# Residue replacements in a nanobody against a single-stranded DNA-binding protein

The target was a single-stranded DNA-binding protein from Acidimicrobiaceae, or possibly one domain of it. The binder was a 119-residue nanobody.

Target sequence: MRSNTTTTMTAAMAASRQSRGESVNQVTLIGRLISSPDLRETPSGKHVTTVRIAVQAGYHSGFFDVVLWGQAAEFATRYLTKGRLVYVAGRLNSRQWHATDASTRRTVEIVANRLQALSRKSAPAAPAA

Starting nanobody: QVQLVESGGGLVQAGGTLKLSCAASGSIANIHIMAWYRQAPGKQRELVASITLGGSTYYADSVKGRFTISKDNAENTLYLRMNSLKPEDTAVYYCKALQLGRGDSAEYWGQGTQVTVSS

Structure prediction before any mutation:
Amino acid sequence: MRSNTTTTMTAAMAASRQSRGESVNQVTLIGRLISSPDLRETPSGKHVTTVRIAVQAGYHSGFFDVVLWGQAAEFATRYLTKGRLVYVAGRLNSRQWHATDASTRRTVEIVANRLQALSRKSAPAAPAA
Amino acid sequence: QVQLVESGGGLVQAGGTLKLSCAASGSIANIHIMAWYRQAPGKQRELVASITLGGSTYYADSVKGRFTISKDNAENTLYLRMNSLKPEDTAVYYCKALQLGRGDSAEYWGQGTQVTVSS
């Protein structure tokens, strides 16, 4: 808290000063893209794409939205297509939004800081050089 | 490499309609985003609308519901249909293309076309 607007909330301010960086927010997944990336541009000119990956989770596949920014977004758009196996590292981002009916909805997405295309073939690499 | 040429601007009364075109030519493979920007006198250039290779669209709040962006892939032409024009839509409108080549990217801009909306 950088503002003094809550000076009357002294107990909350004291609690926040005692709070420390004890949270951990890390995600690492390997999964397959279920669709090809589609690069978008924000009003400020930043590049972004959201991809959905399928990850085997016990009896069912889990589906996770992964947000990629900048060069990672361009890389994914340039080189990845539906079905590609990828490694993703990042953090969870929880955000709220308001639906057309004015209800509040919550979405969880992964904001990636690392994305890596994985080979489907084992390391013999060159098929007949 | 990519040339963008806008057309279709002009003078129109408030409430009127215009359709802008942006013809793309040259080495046009791998254009992933095309967009319309505008710049009014004394203001910063702002994004009006965009369309992606996958067909997703974006509209600035100030034009949502009045403007429609579309692209003719066979003619490599981007369009902006502007309905219910207001004096505050008066600006130079620019076409932009983002190309993702192998390992590089490039932005291309047109020369702009003037739109003037009289009250």

Numbering runs sequentially along each chain, without an antibody scheme. The site on the target combined a stretch of loops and strands, including Asp38, Leu39, Arg40, Glu41, Pro43 and His47, with a helical patch bearing Glu74, Thr77, Arg78 and Tyr79. All structures and binding outcomes here were computed, and none was measured.

In the starting model, the binder's CDR2 hydrogen-bonded to target Asp38, while CDR1 lay against target Leu39 through Glu41 and Thr77. Binder Tyr37 and Lys96 engaged target Glu41, and the CDR3 backbone bonded to target Arg78. Each trial was built on the best design so far, the parent sequence, and compared with it. Residues below are the binder's unless marked as the target's.

## Trial 1: Ile33 to Leu, Tyr58 to Trp, Asp104 to Gln

Changing Ile33 to Leu, Tyr58 to Trp and Asp104 to Gln made the predicted hold on the target far looser. Ile33 in CDR1 had rested against target Leu39, Arg40 and Glu41, and Tyr58 in CDR2 against target Pro43. In CDR3, Asp104 had a backbone hydrogen bond to target Arg78. The variant could not be placed reliably, so the cause remained open.

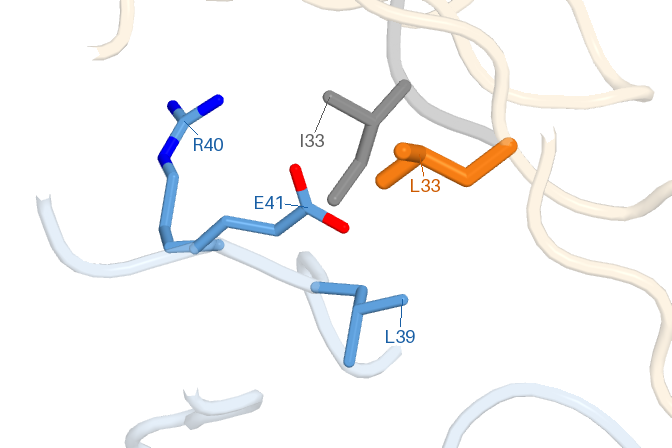
Ile33 to Leu beside target Leu39, Arg40 and Glu41, with the old side chain gray, the new one orange and target residues blue. Only one of the repeated predictions is pictured each time, with dashes for its possible hydrogen bonds; the text follows the consensus of the predictions, so the two can differ.

## Trial 2: Gly101 to Ser, Asp104 to Glu

Gly101 to Ser with Asp104 to Glu was predicted to make a less potent binder. Both CDR3 positions had bonded to target Arg78 through their backbones. Glutamate kept the negative charge, so altered loop shape was one possibility, but there was no dependable pose to check.

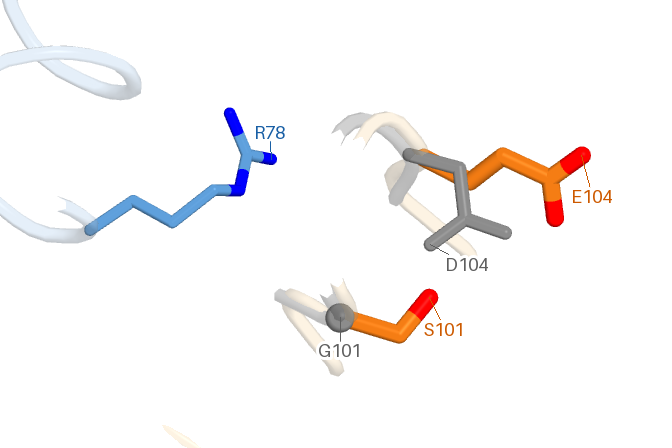
Gly101 to Ser and Asp104 to Glu beside target Arg78.

## Trial 3: Gly54 to Tyr, Arg102 to Glu, Gly103 to Glu

The binder carrying Gly54 to Tyr, Arg102 to Glu and Gly103 to Glu greatly underperformed the parent sequence in predicted binding. The Gly54 backbone in CDR2 had bonded to target Asp38, while Arg102 and Gly103 only grazed target Arg78 and Tyr79. Acids near an arginine might seem attractive, but this combination also removed two flexible glycines and yielded no convincing complex.

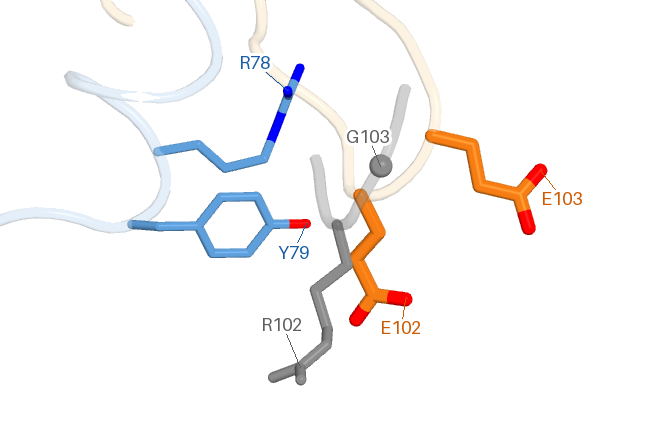
Arg102 to Glu and Gly103 to Glu, overlaid on the earlier pose near target Arg78 and Tyr79.

## Trial 4: Gly103 to Ala, Asp104 to Thr

With Gly103 to Ala and Asp104 to Thr, predicted binding fell steeply. Gly103 had skimmed target Arg78 and Tyr79, next to the backbone bond from Asp104. An added methyl group and a branched neighbor could have restricted the loop, though the variant's placement was too uncertain to tell.

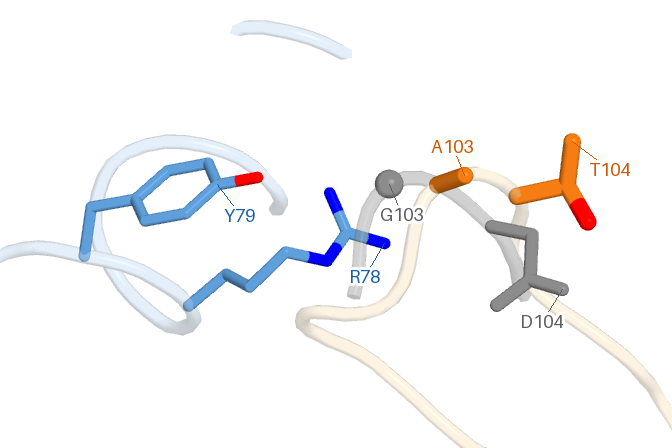
Gly103 to Ala and Asp104 to Thr, overlaid on the earlier pose near target Arg78 and Tyr79.

## Trial 5: Leu53 to Phe, Asp104 to Tyr

Against the parent sequence, Leu53 to Phe with Asp104 to Tyr came out worse in the prediction. The aromatic rings replaced a CDR2 leucine that scarcely reached target Asp38 and an aspartate whose backbone bonded to target Arg78. Without a trustworthy pose, the contacts offered no explanation.

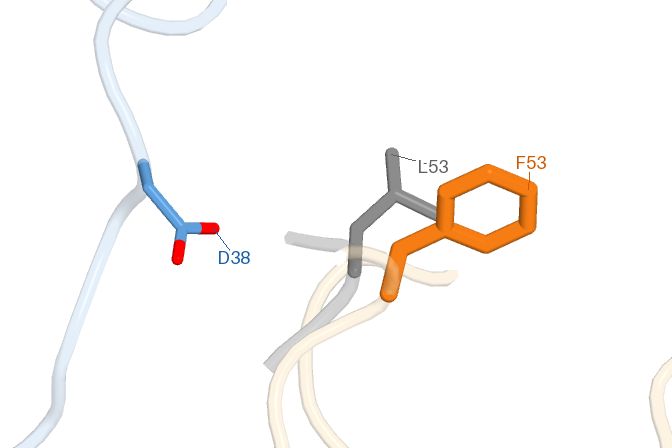
Leu53 to Phe, overlaid on the earlier pose near target Asp38.

## Trial 6: Gly54 to Glu, Gly101 to Ser

Changing Gly54 to Glu and Gly101 to Ser greatly loosened the modelled hold. The glycines had made backbone bonds to target Asp38 and Arg78, respectively. Glutamate may have been repelled by target Asp38, but no clear pose emerged, and Ser101 had already appeared in a losing variant.

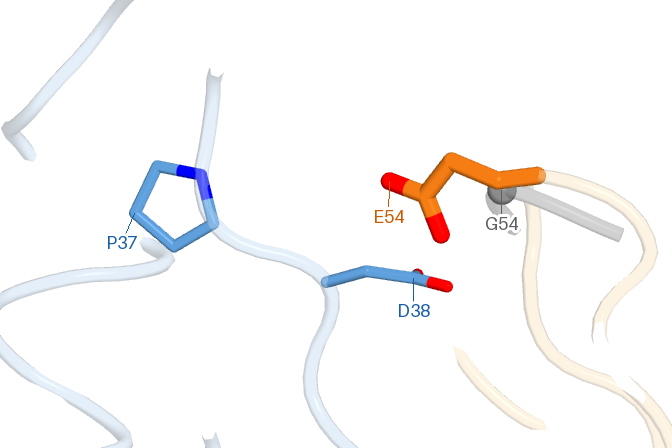
Gly54 to Glu, overlaid on the earlier pose near target Pro37 and Asp38.

## Trial 7: Leu98 to Gln, Gly101 to Asp

Leu98 to Gln with Gly101 to Asp was expected to render the binder far less potent. Leu98 in CDR3 had leaned on target His47, a packing role that polar glutamine may fill poorly. With the complex unresolved, there was no evidence that Asp101 added a salt bridge where glycine had bonded to target Arg78.

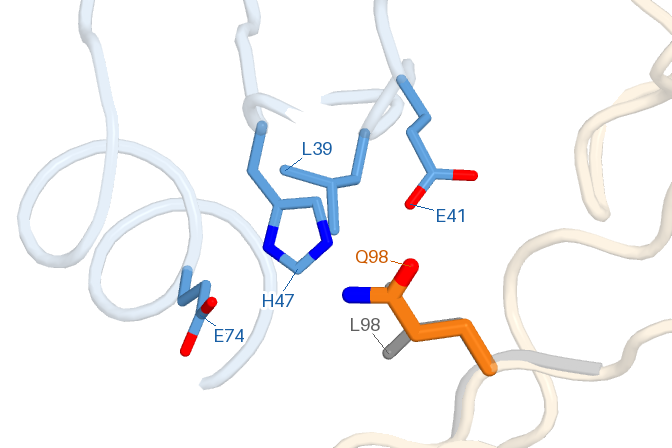
Leu98 to Gln, overlaid on the earlier pose near target Leu39, Glu41, His47 and Glu74.

## Trial 8: His32 to Leu, Leu98 to Phe

The variant with His32 to Leu and Leu98 to Phe fell far short of the parent sequence in computed binding. His32 in CDR1 had sat against target Thr77, and Leu98 against target His47. Both replacements were hydrophobic but differently shaped, so fit may have suffered, although no reliable model showed how. The starting design remained the parent sequence.

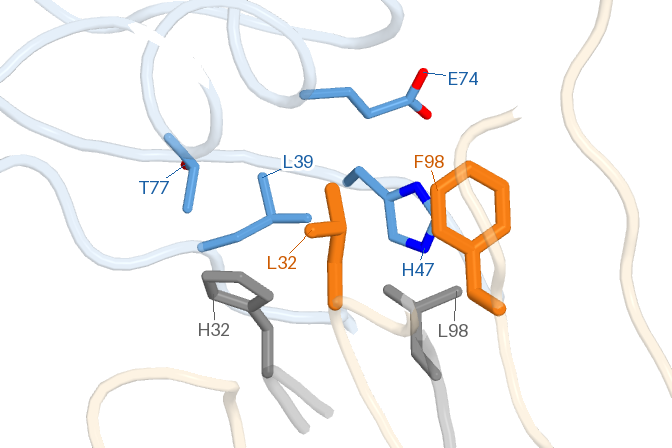
Leu98 to Phe and His32 to Leu beside target Leu39, His47, Glu74 and Thr77.

## Trial 9: Gly101 to Leu, Asp104 to Ile

With Gly101 to Leu and Asp104 to Ile, predicted binding went up. Both positions kept their backbone bonds to target Arg78, which therefore required neither glycine nor an acid. Ser105 gained a hydrogen bond to target Glu74, while Leu100 lost its packing against that residue.

The aliphatic pair may have settled CDR3 in a way the earlier replacements here had not, though their contributions could not be separated. Both were carried forward.

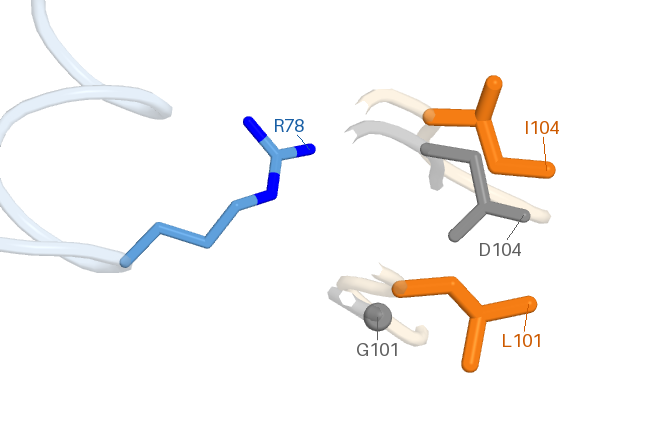
Gly101 to Leu and Asp104 to Ile beside target Arg78.

## Trial 10: Thr52 to Ile, Gly54 to Asp

Compared with the new parent sequence, Thr52 to Ile with Gly54 to Asp was computed to be far worse. Thr52 in CDR2 had hydrogen-bonded to target Asp38 and packed against target Asp38 and Arg40. Removing its hydroxyl and putting an acid at position 54 plausibly made the loop a poor partner for a carboxylate, but the new pose was indeterminate.

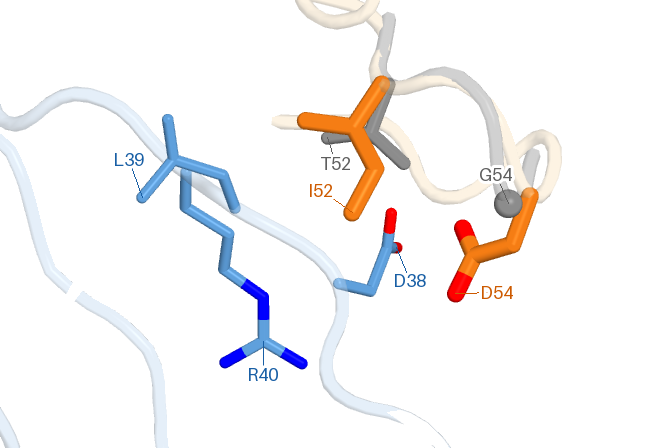
Thr52 to Ile and Gly54 to Asp, overlaid on the earlier pose near target Asp38, Leu39 and Arg40.

## Trial 11: Thr52 to Tyr, Ser56 to Val

Changing Thr52 to Tyr and Ser56 to Val left the predicted grip much looser. Both original residues had hydrogen-bonded to target Asp38. Valine has no hydroxyl and tyrosine carries its own much farther out, which may explain why no credible pose was found.

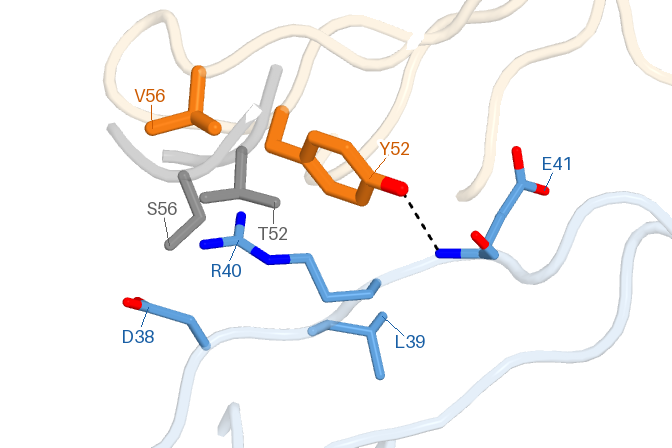
Thr52 to Tyr and Ser56 to Val beside target Asp38 through Glu41.

## Trial 12: Thr52 to His, Tyr58 to Met, Ser105 to His

Thr52 to His, Tyr58 to Met and Ser105 to His together were predicted to cut binding potency sharply. Histidine rings replaced small residues that had bonded to target Asp38 from position 52 and to target Glu74 and Arg78 from position 105. Methionine replaced the tyrosine lying against target Pro43. Any of these could have mattered, and the variant's own contacts were uncertain.

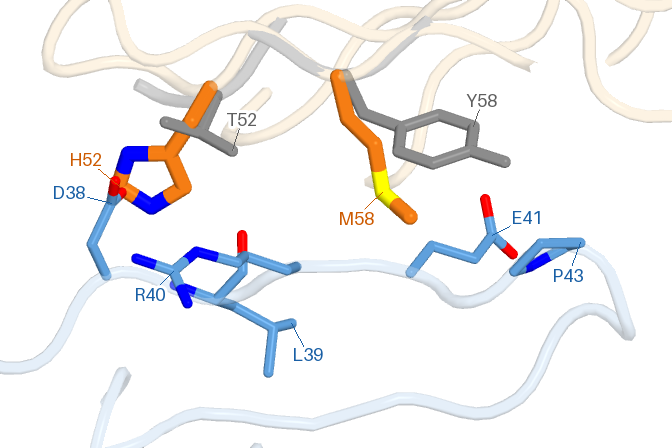
Thr52 to His and Tyr58 to Met, overlaid on the earlier pose near target Asp38, Arg40 and Pro43.

## Trial 13: Gly54 to Trp, Leu100 to Ile

The binder bearing Gly54 to Trp and Leu100 to Ile trailed far behind the parent sequence in predicted binding. Tryptophan brought great bulk beside the backbone bond to target Asp38, while isoleucine moved the branch point of a CDR3 side chain that had fitted against target Leu39 and Thr77. No secure pose distinguished their effects.

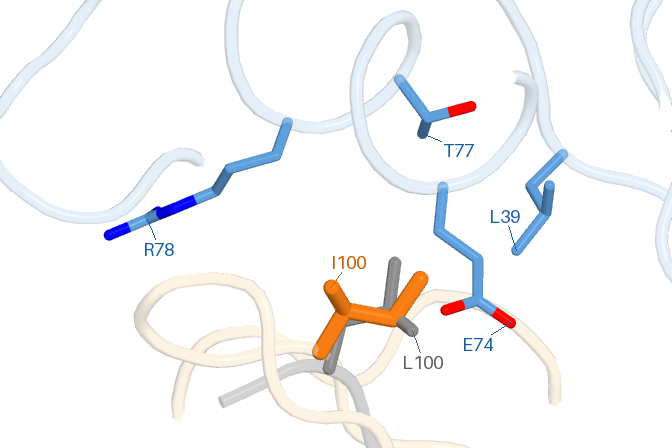
Leu100 to Ile beside target Leu39, Glu74, Thr77 and Arg78.

## Trial 14: Thr52 to Ser, Leu53 to Arg

With Thr52 to Ser and Leu53 to Arg, computed binding rose. Ser52 kept the hydrogen bond to target Asp38 but gave up threonine's packing, and Ser56 now lay against target Arg40. Alongside the losing variants containing Ile, Tyr or His, this suggested that position 52 suited a small hydroxyl side chain.

Arg53, like leucine, only brushed target Asp38, so any help from its positive charge remained conjecture. Both replacements joined the parent sequence.

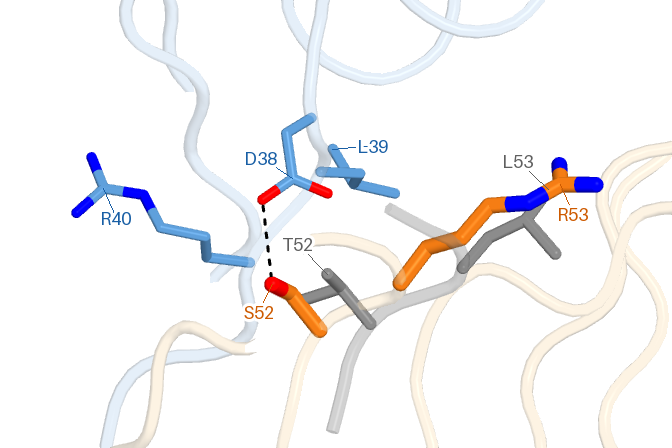
Thr52 to Ser and Leu53 to Arg beside target Asp38, Leu39 and Arg40.

## Trial 15: Ser50 to Tyr, Gly103 to Glu

Relative to that parent sequence, Ser50 to Tyr with Gly103 to Glu was predicted to be far worse. By this stage, Ser50 in CDR2 bonded to the backbone of target Glu41, and the Gly103 backbone to target Tyr79. Larger side chains may have disturbed these close approaches, though the variant could not be positioned with confidence.

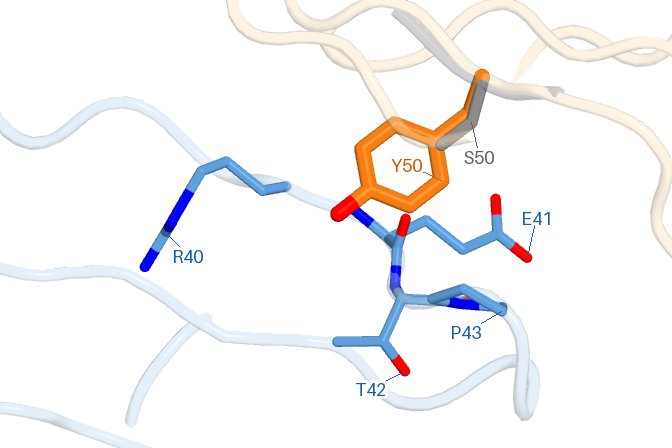
Ser50 to Tyr, overlaid on the earlier pose near target Arg40 through Pro43.

## Trial 16: Ile33 to Gln, Leu98 to Lys, Arg102 to Val

Changing Ile33 to Gln, Leu98 to Lys and Arg102 to Val made the computed hold far weaker. Gln33 added a hydrogen bond to target Glu41 but lost the packing against target Leu39 and Arg40. Lys98 stayed against target His47 and formed a salt bridge with target Glu74, which Leu100 also touched again. Val102 remained peripheral, and Ser105 lost its bond to target Arg78.

The new polar contacts perhaps failed to repay those losses and the cost of stripping water from glutamine and lysine.

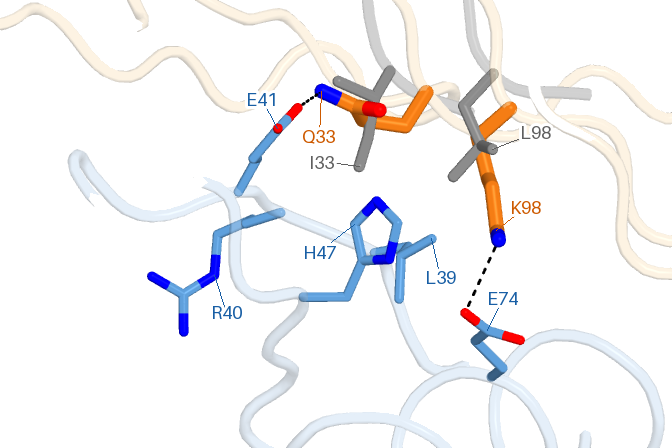
Ile33 to Gln and Leu98 to Lys beside target Leu39, Arg40, Glu41, His47 and Glu74.

## Trial 17: Ile33 to Val, Gly54 to Gln, Tyr58 to Asp

Ile33 to Val, Gly54 to Gln and Tyr58 to Asp were predicted to make the binder more potent. In the parent sequence, Tyr58 had hydrogen-bonded to target Arg40 and lain along target Arg40 through Pro43. Asp58 exchanged all that for a salt bridge with the same arginine. Val33 still met target Leu39 and Glu41, though no longer Arg40, and framework Leu47 gained contact with target Glu41.

Gln54 kept the backbone bond to target Asp38 and added packing there, perhaps because a neutral, flexible side chain fitted where acids and aromatics had not. No single replacement could be credited, and all three were kept.

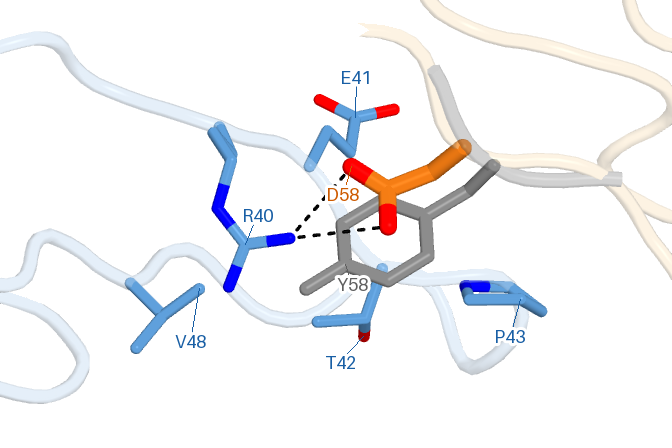
Tyr58 to Asp beside target Arg40 through Pro43 and Val48.

## Trial 18: Arg53 to Gln, Ser105 to Asn

Against the updated parent sequence, Arg53 to Gln with Ser105 to Asn was computed to be far worse. Glutamine removed a positive charge near target Asp38, and asparagine may have been unable to reproduce serine's bonds to target Glu74 and Arg78. No dependable pose settled the matter, and neither replacement was kept.

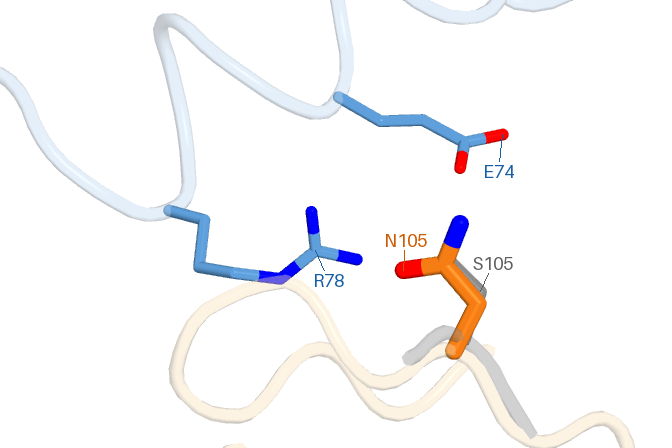
Ser105 to Asn, overlaid on the earlier pose near target Glu74 and Arg78.

## The final design

The best design came from trial 17. It carried Ile33 to Val, Thr52 to Ser, Leu53 to Arg, Gly54 to Gln, Tyr58 to Asp, Gly101 to Leu and Asp104 to Ile. Its interface was confidently modelled, and its predicted binding was far better than the starting design's.

Final sequence: QVQLVESGGGLVQAGGTLKLSCAASGSIANIHVMAWYRQAPGKQRELVASISRQGSTDYADSVKGRFTISKDNAENTLYLRMNSLKPEDTAVYYCKALQLLRGISAEYWGQGTQVTVSS

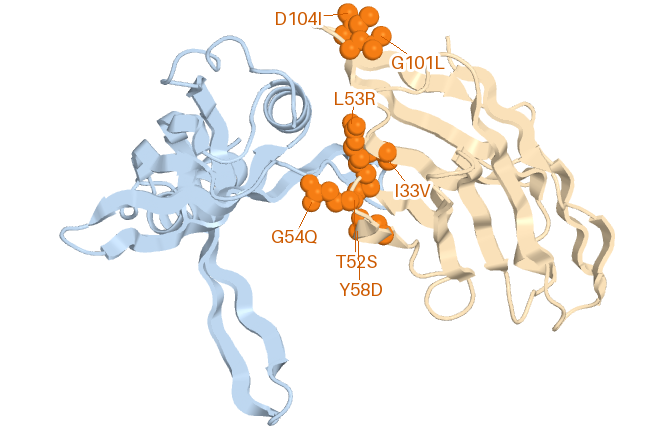
The final complex, with the target pale blue, the binder pale orange and side chains that differ from the start as orange spheres.

## What this target wants from a binder

Around target Asp38, the predictions favored small hydroxyl side chains at binder positions 52 and 56 and a backbone bond from position 54, where glutamine fitted. Along the strand, they favored a design pairing Asp58 with target Arg40 and placing a compact hydrophobic residue at 33 against target Leu39. Tyr37, Ser50 and Lys96 supplied polar contacts to target Glu41, with Leu47 packed alongside, although positions 37, 47 and 96 were never varied.

Toward the helical patch, the favored design kept Leu98 against target His47, and His32 and Leu100 against target Thr77. Aliphatic residues at 101 and 104 and glycine at 103 presented their backbones to target Arg78 and Tyr79, while Ser105 bridged target Glu74 and Arg78.

The predictions disfavored variants with bulk at 50 or 52, acids or aromatics at 54, polar residues at 33 or 98, or replacements of Gly103 or Ser105. Because every trial changed several residues, these preferences are inferences from combinations.